# A nanobody against an HTH domain-containing protein

A glutamate on one helix of the target, an HTH domain-containing protein from Salinibaculum, meets side chains from two loops and the framework of the starting nanobody. Around it lie leucines, a tyrosine, and neighboring loops and strands rich in polar groups. All structures and outcomes described here are predictions from models, with no experimental test behind them.

Target sequence: MSETQTKMAETELEGESEAVRMVLWTRRPVCGPRTDVIDRLSSMRADGTIGSFTVETWPDEVAISEHTEHARVVEVYKEYLLWAEEHNLSITPPFERRTATSLVGGTEDVLTVPIMCLAVYDNGLSGVYPCTSEHRTWSVTDYLDAYERAGGRPATAENEVESPVYES

Starting nanobody: QVQLVESGGGLVQPGGSLRLSCVDSRSDFDNYVLNWYRQAPGKERELVAALAGDGIPAYADSVKGRFTISRDNAKNTVYLQMRDLKPEDTAVYYCNLRLLRTTRRGPWGQGTQVTVSS

Here is the predicted structure of the unmutated complex.
Amino acid sequence: MSETQTKMAETELEGESEAVRMVLWTRRPVCGPRTDVIDRLSSMRADGTIGSFTVETWPDEVAISEHTEHARVVEVYKEYLLWAEEHNLSITPPFERRTATSLVGGTEDVLTVPIMCLAVYDNGLSGVYPCTSEHRTWSVTDYLDAYERAGGRPATAENEVESPVYES
Amino acid sequence: QVQLVESGGGLVQPGGSLRLSCVDSRSDFDNYVLNWYRQAPGKERELVAALAGDGIPAYADSVKGRFTISRDNAKNTVYLQMRDLKPEDTAVYYCNLRLLRTTRRGPWGQGTQVTVSS
Repeated sequence: MSETQTKMAETELEGESEAVRMVLWTRRPVCGPRTDVIDRLSSMRADGTIGSFTVETWPDEVAISEHTEHARVVEVYKEYLLWAEEHNLSITPPFERRTATSLVGGTEDVLTVPIMCLAVYDNGLSGVYPCTSEHRTWSVTDYLDAYERAGGRPATAENEVESPVYES
Repeated sequence: QVQLVESGGGLVQPGGSLRLSCVDSRSDFDNYVLNWYRQAPGKERELVAALAGDGIPAYADSVKGRFTISRDNAKNTVYLQMRDLKPEDTAVYYCNLRLLRTTRRGPWGQGTQVTVSS
């Protein structure tokens, strides 16, 4: 009797952990439209439309090197790029590589990051915004508008499968 | 006329290595995301490696640390170096190029078969 009730309680608790999690990346300083986005995410969390969110900041550019100070940004970009390619979407732009000349006369590669980027996790990475599909470009606010209208994850860029795909 | 041509597949024992090649006559890989996909029998085609014009490679978790994507612009060739191959890596491997800043991609080639069997 008691073990069955305990197992049922544990199952219910595990089921409640499937809520949507969002990560907002933003450049500094945080002002204007970015403050509005943070306020929207706070409201969505408060009313249970999402389970949680975090706000992360990144510099305008990060060196693509073995420097550990910004290694997380490069790894996040790799994760988002792979997600986008899997779904026939583009995140380049707003991410962009360029070559810069250092003060010591060499060259280095830098990754330019967007002013604002929203990653959506729903049983794994399920969206990165802004992104471009065959039909349109989706901004962070475009996605949040759709999310709020649907009351949950909307049919968006990852569900647009009308792109021409050549088969062998 | 010009088509993607994958090569370098074959039969290999577990733990072995292969290097796949994909030749494309396009003149400027810097404008593309260079991709390797694989498709096992009865499964959907899956992305295993991507290399955007930025030169930063990305890999599926199942192949991280074992596979390396690279390119040689002078030879119009994209490579996939595979090491420590496992039976679950058995598939037809395809390369494919997608234009940066759009979702348009080039045609699929015939692919190259990789079979990992003891």

Numbering runs sequentially along each chain and follows no antibody scheme. The binder's V33, N35, L47 and R98 surround that glutamate, target E85. CDR2 lies against the target's I64, Y77, K78 and R97, while CDR3 reaches its N88 to E96 stretch, S133 and E134. Each mutant is made from and compared with the reference, the best design so far.

## R101L

With R101L in CDR3, computed binding goes down sharply. The arginine forms a salt bridge with target E96, rests on P93 and shares a main-chain hydrogen bond with T92. Leucine cannot pair with a carboxylate, which may be why the mutant has no reliable pose.

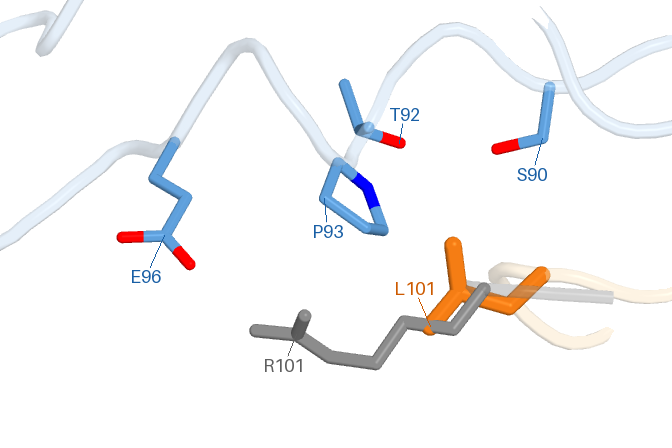
R101L beside target S90, T92, P93 and E96, with the old side chain gray, the new one orange and the target's residues blue. Here and below, any dashes link polar atoms that lie close in one sampled model; the description keeps to bonds found in a majority of the models.

## R98F

The CDR3 mutant R98F ranks far worse. R98 lies against target E85 and S90 and forms a salt bridge with the glutamate. A phenyl ring offers bulk without charge or hydrogen-bond donors, probably a poor match for this polar spot, and the model cannot place the binder with confidence.

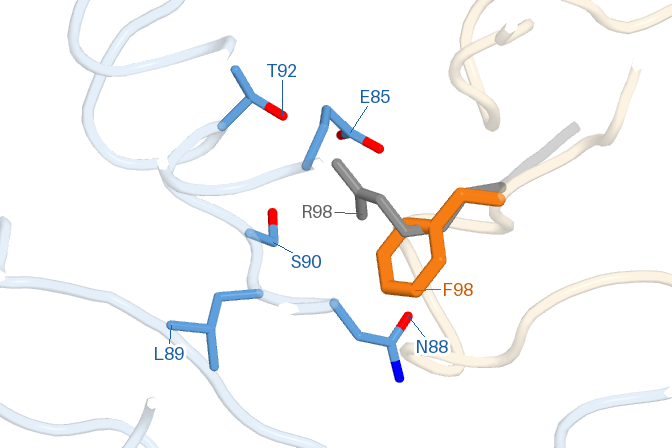
R98F laid onto the earlier design's pose, near target E85, S90 and T92.

## P57A/G106T

Computed binding goes up with P57A/G106T, which becomes the reference. Position 57 in CDR2 only grazes target K78 before and after, and position 106 in CDR3 has no lasting contact in either form. Binder D54 even loses a backbone hydrogen bond to target R97. The contacts do not explain the gain, and neither change can be credited alone.

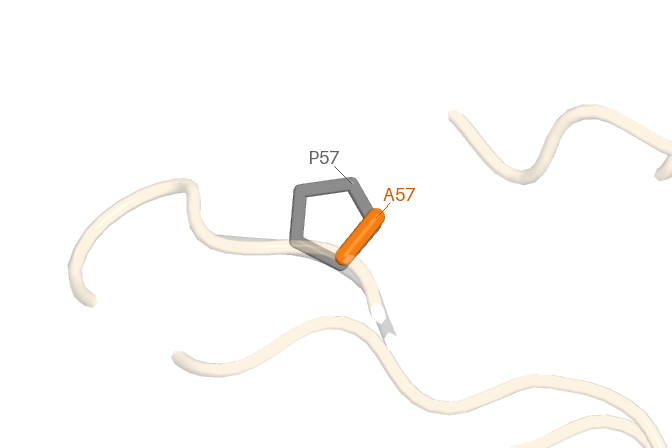
P57A, with no target residue close enough to be drawn.

## R98E

R98E ranks far below the reference. The arginine's salt bridge to target E85 and hydrogen bond to S90 give way to an uncertain pose. Glutamate would set one negative charge against another; taken with R98F, this suggests that the site prefers a cation.

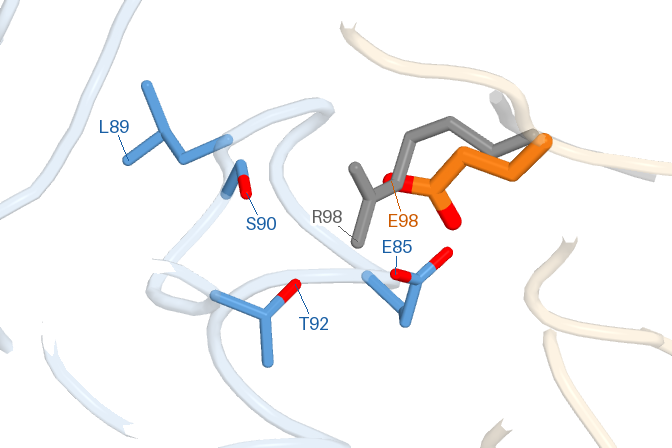
R98E laid onto the earlier design's pose, near target E85, S90 and T92.

## V33N/A58L

Under V33N/A58L, computed binding falls steeply. In CDR1, N33 hydrogen-bonds to target E85 where valine packed against it. In CDR2, L58 adds target L81 to the alanine's contacts with K78 and L82. Binder D54 regains its bond to target R97, but binder R98 stops packing on target S90. The larger leucine may disturb the fit, although the two changes are not separated.

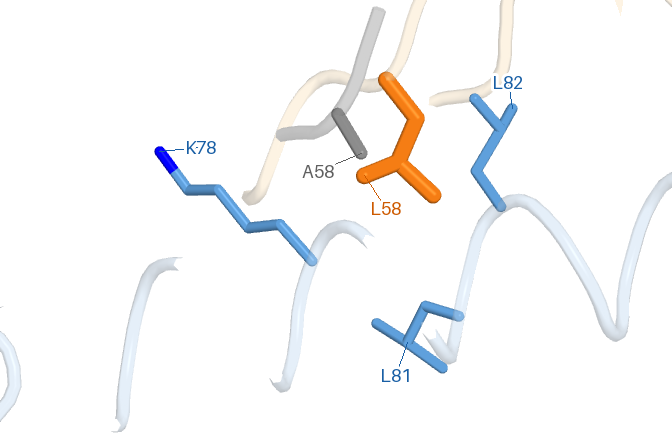
A58L against target K78, L81 and L82.

## V33G/Y59S

V33G/Y59S ranks about level with the reference, which is kept. Glycine nearly gives up the contact with target E85, while position 59 in CDR2 still only brushes target L82. The pose shifts: binder N35 and A50 settle against E85 and D54 bonds to target R97, while binder R98 and R101 lose some packing. These gains and losses may cancel.

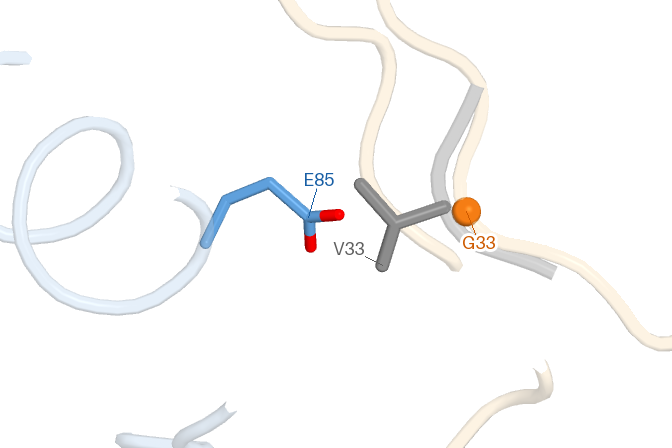
V33G near target E85, with the old binder laid onto the new pose.

## N35S/L100I

The mutant N35S/L100I ranks better and takes over as the reference. In CDR1, serine gives up the asparagine's hydrogen bond to target E85. In CDR3, I100 packs against target T92, which leucine hardly reached, and makes a backbone hydrogen bond with S90, while binder R101 leaves target P93. The β-branched isoleucine may seat the loop more closely, but this comparison cannot divide the credit.

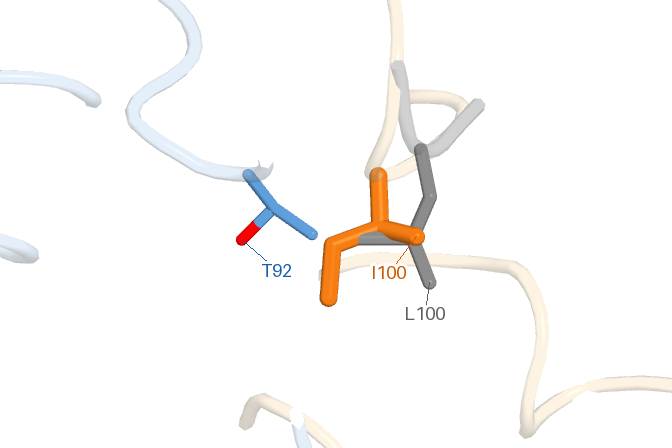
L100I beside target T92.

## S35N

The reversion S35N sends computed binding far down. Asparagine recovers its hydrogen bond to target E85, and binder R101 regains its main-chain bond with target T92 and its contact with P93. Binder I100, however, loses its bond to target S90. Serine is clearly favored in this background, perhaps because a smaller residue leaves E85 and CDR3 room to settle.

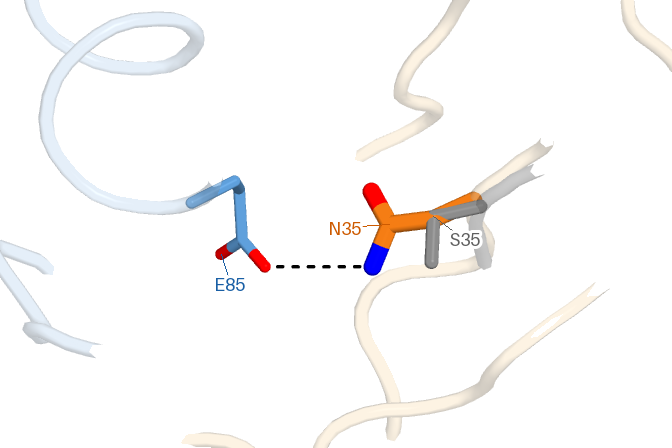
S35N beside target E85.

## N31L/S35N

N31L/S35N also ranks much worse. Position 31 in CDR1 makes no steady contact as either residue, and N35 again bonds to target E85. The previous mutant suggests that S35N is enough to account for the drop. No loss of the I100 backbone bond appears here, so that loss cannot be the whole explanation.

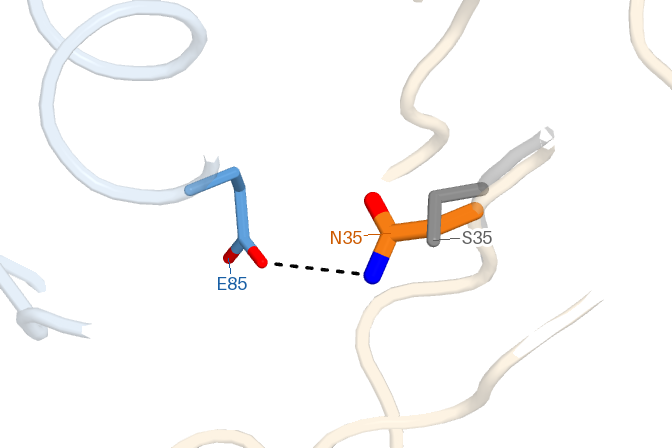
The S35N change of N31L/S35N, beside target E85.

## Y59L/R101M

Computed binding drops a long way with Y59L/R101M. Position 59 remains at the fringe of target L82. Methionine rests on target P93, replacing the arginine's packing on T92 and salt bridge with E96. As with R101L, the missing charge is the likely cause, though Y59L may contribute.

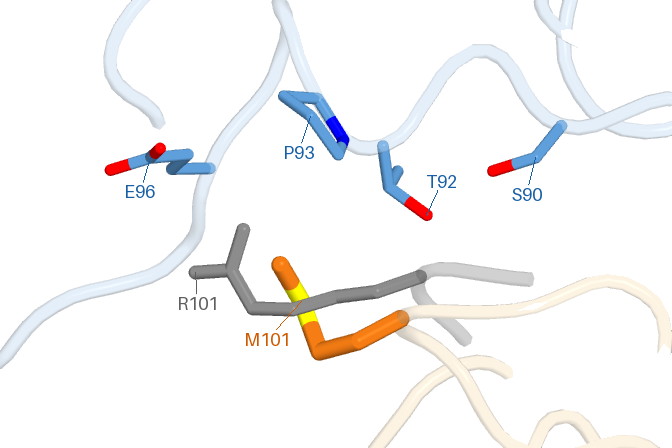
R101M near target T92, P93 and E96.

## N31L

N31L alone leaves computed binding essentially unchanged, and the reference stands. Neither side chain engages the target steadily. This supports S35N as the source of the loss in N31L/S35N.

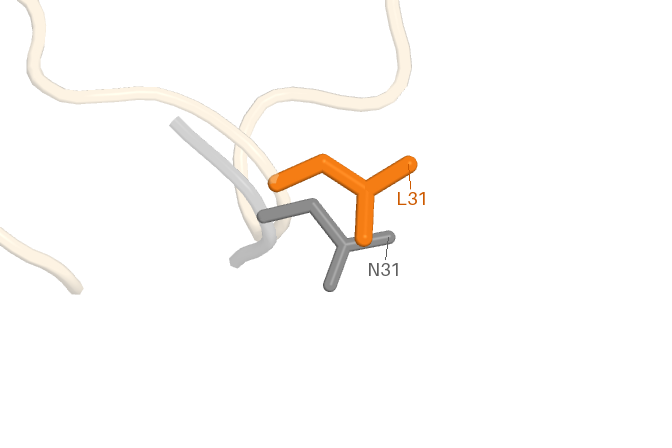
N31L, with no target residue near enough to be drawn.

## R98K/T103R

The CDR3 mutant R98K/T103R ranks far worse. Lysine keeps the salt bridge to target E85 but lacks the arginine's packing on E85 and S90. R103 lies on target S90, away from the threonine's partners S133 and E134. As the pose shifts, CDR2 gains contacts, but binder I100 loses target S90 and T92, and binder R101 loses target E96. Keeping a charge at 98 is evidently not sufficient, though either change could be displacing the loop.

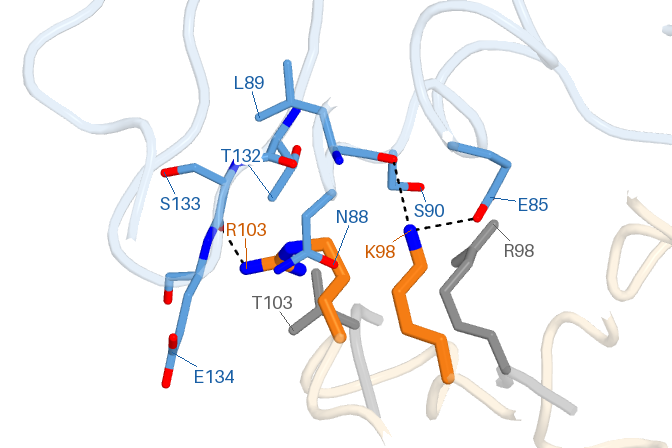
R98K and T103R near target E85, S90, S133 and E134.

## I56D/Y59R

With I56D/Y59R in CDR2, computed binding goes down markedly. I56 packs among target I64, Y77 and K78. Aspartate keeps only Y77 of these, hydrogen-bonding to it, and adds a salt bridge with target R97; R59 scarcely reaches target L82. Other contacts form, but binder R98 no longer packs on target E85. The new polar bonds probably fail to repay the lost hydrophobic fit, although I56D is not tested alone.

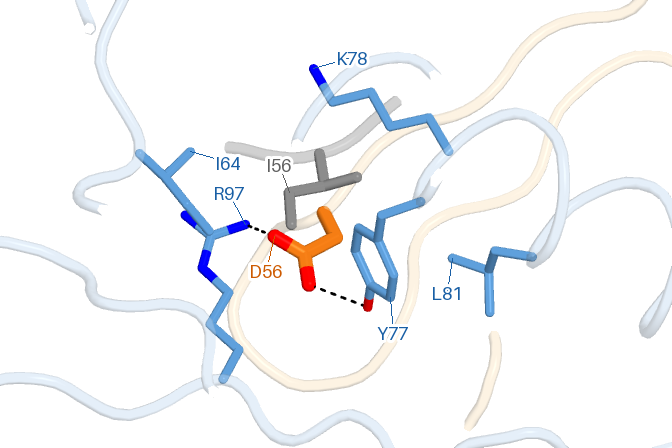
I56D among target I64, Y77, K78 and R97.

## A57P/I100L

The double reversion A57P/I100L ranks much worse. Position 57 stays marginal to target K78, while leucine loses the backbone bond to target S90 and most of the contact with T92. New packing of binder I56 on target V74 and binder R101 on target P93 does not compensate. The contacts point to position 100, but proline could also constrain CDR2.

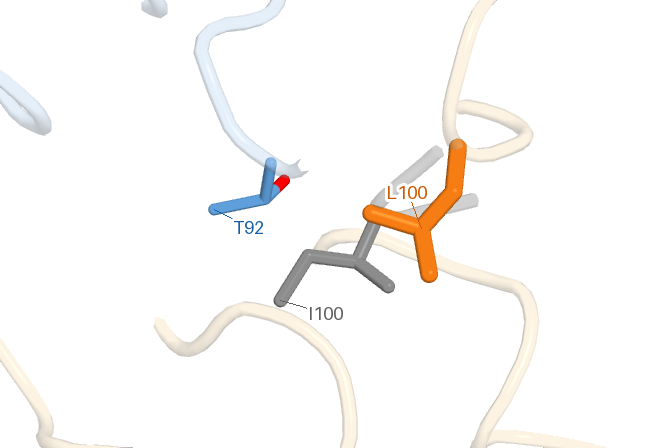
I100L beside target T92.

## I56Y

I56Y lowers computed binding greatly and leaves no dependable pose. The space that isoleucine occupies between target I64, Y77 and K78 may be too tight for an aromatic ring. Together with the aspartate mutant, this suggests a preference for a medium-sized aliphatic side chain.

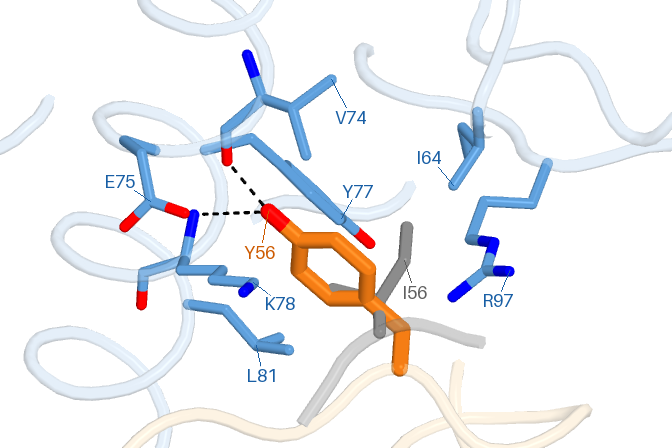
I56Y near target I64, V74, Y77 and K78.

## V33S/A58D

V33S/A58D ranks far behind the reference, and its placement is uncertain. V33 ordinarily packs on target E85, and A58 on target K78 and L82. Aspartate might pair with the lysine, but would also put a charge against the leucine. Since a mutant with glycine at 33 holds its rank, A58D is the likelier cause, though this remains an inference.

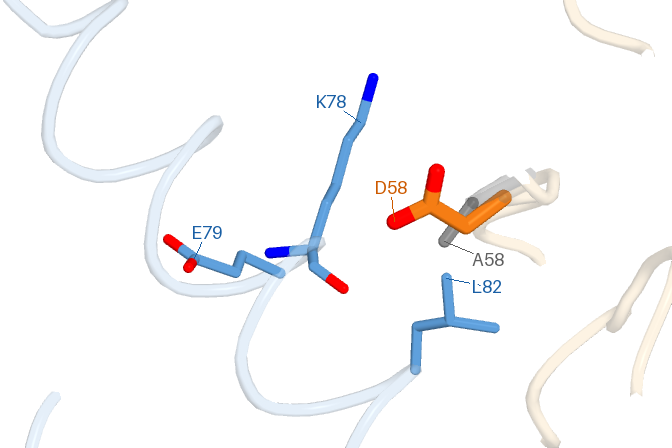
A58D near target K78, E79 and L82.

## G55T

G55T in CDR2 raises computed binding and becomes the reference. Glycine makes only glancing contact with target I64, whereas threonine forms both backbone and side-chain hydrogen bonds with target D109. Binder D54 adds a backbone bond to D109, and binder D30 gains a salt bridge and a backbone bond with target R97. A hydroxyl suits a carboxylate and seems to help anchor this edge of the interface.

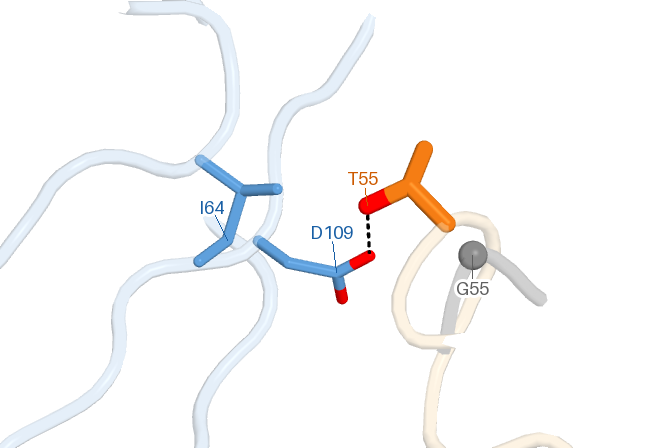
G55T near target I64 and D109.

## The final design

The best design overall carries N35S/G55T/P57A/L100I/G106T. It ranks far better than the starting nanobody, and its interface is predicted with confidence.

Final nanobody: QVQLVESGGGLVQPGGSLRLSCVDSRSDFDNYVLSWYRQAPGKERELVAALAGDTIAAYADSVKGRFTISRDNAKNTVYLQMRDLKPEDTAVYYCNLRLIRTTRRTPWGQGTQVTVSS

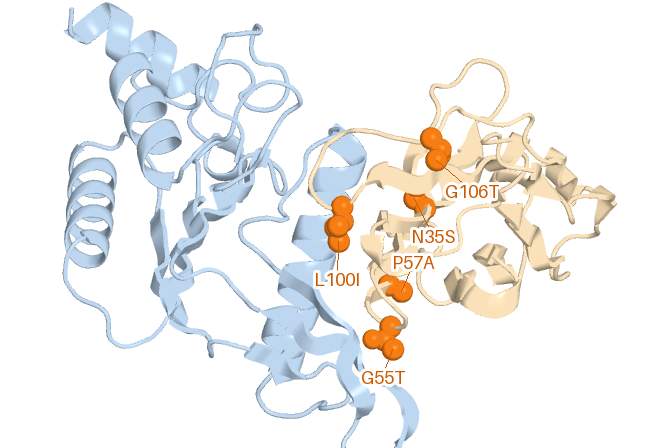
The whole final complex, with the target pale blue, the binder pale orange and the side chains that differ from the start as orange spheres.

## What this target asks of a binder

The predictions favor arginines facing the target's glutamates: binder R98 at E85 and binder R101 at E96. In the final model, binder R105 also pairs with target E85. Between the arginines, isoleucine at 100 fits against target T92 and makes a backbone bond with S90.

Along the target's helical face, the models prefer compact nonpolar residues: binder I56 among I64, Y77 and K78, and binder A58 against K78 and L82. Binder V33 and L47 complete the packing around target E85, although position 33 appears more forgiving. At the strand edge, a hydroxyl at binder position 55 suits target D109, with binder D30 meeting target R97.

The predictions argue against removing either charge at 98 or 101, against bulk or acid at 56 and probably 58, and against asparagine in place of serine at 35. That asparagine gains a hydrogen bond to target E85 yet ranks much worse, so an added bond is worth keeping only when the computed binding of the whole design benefits.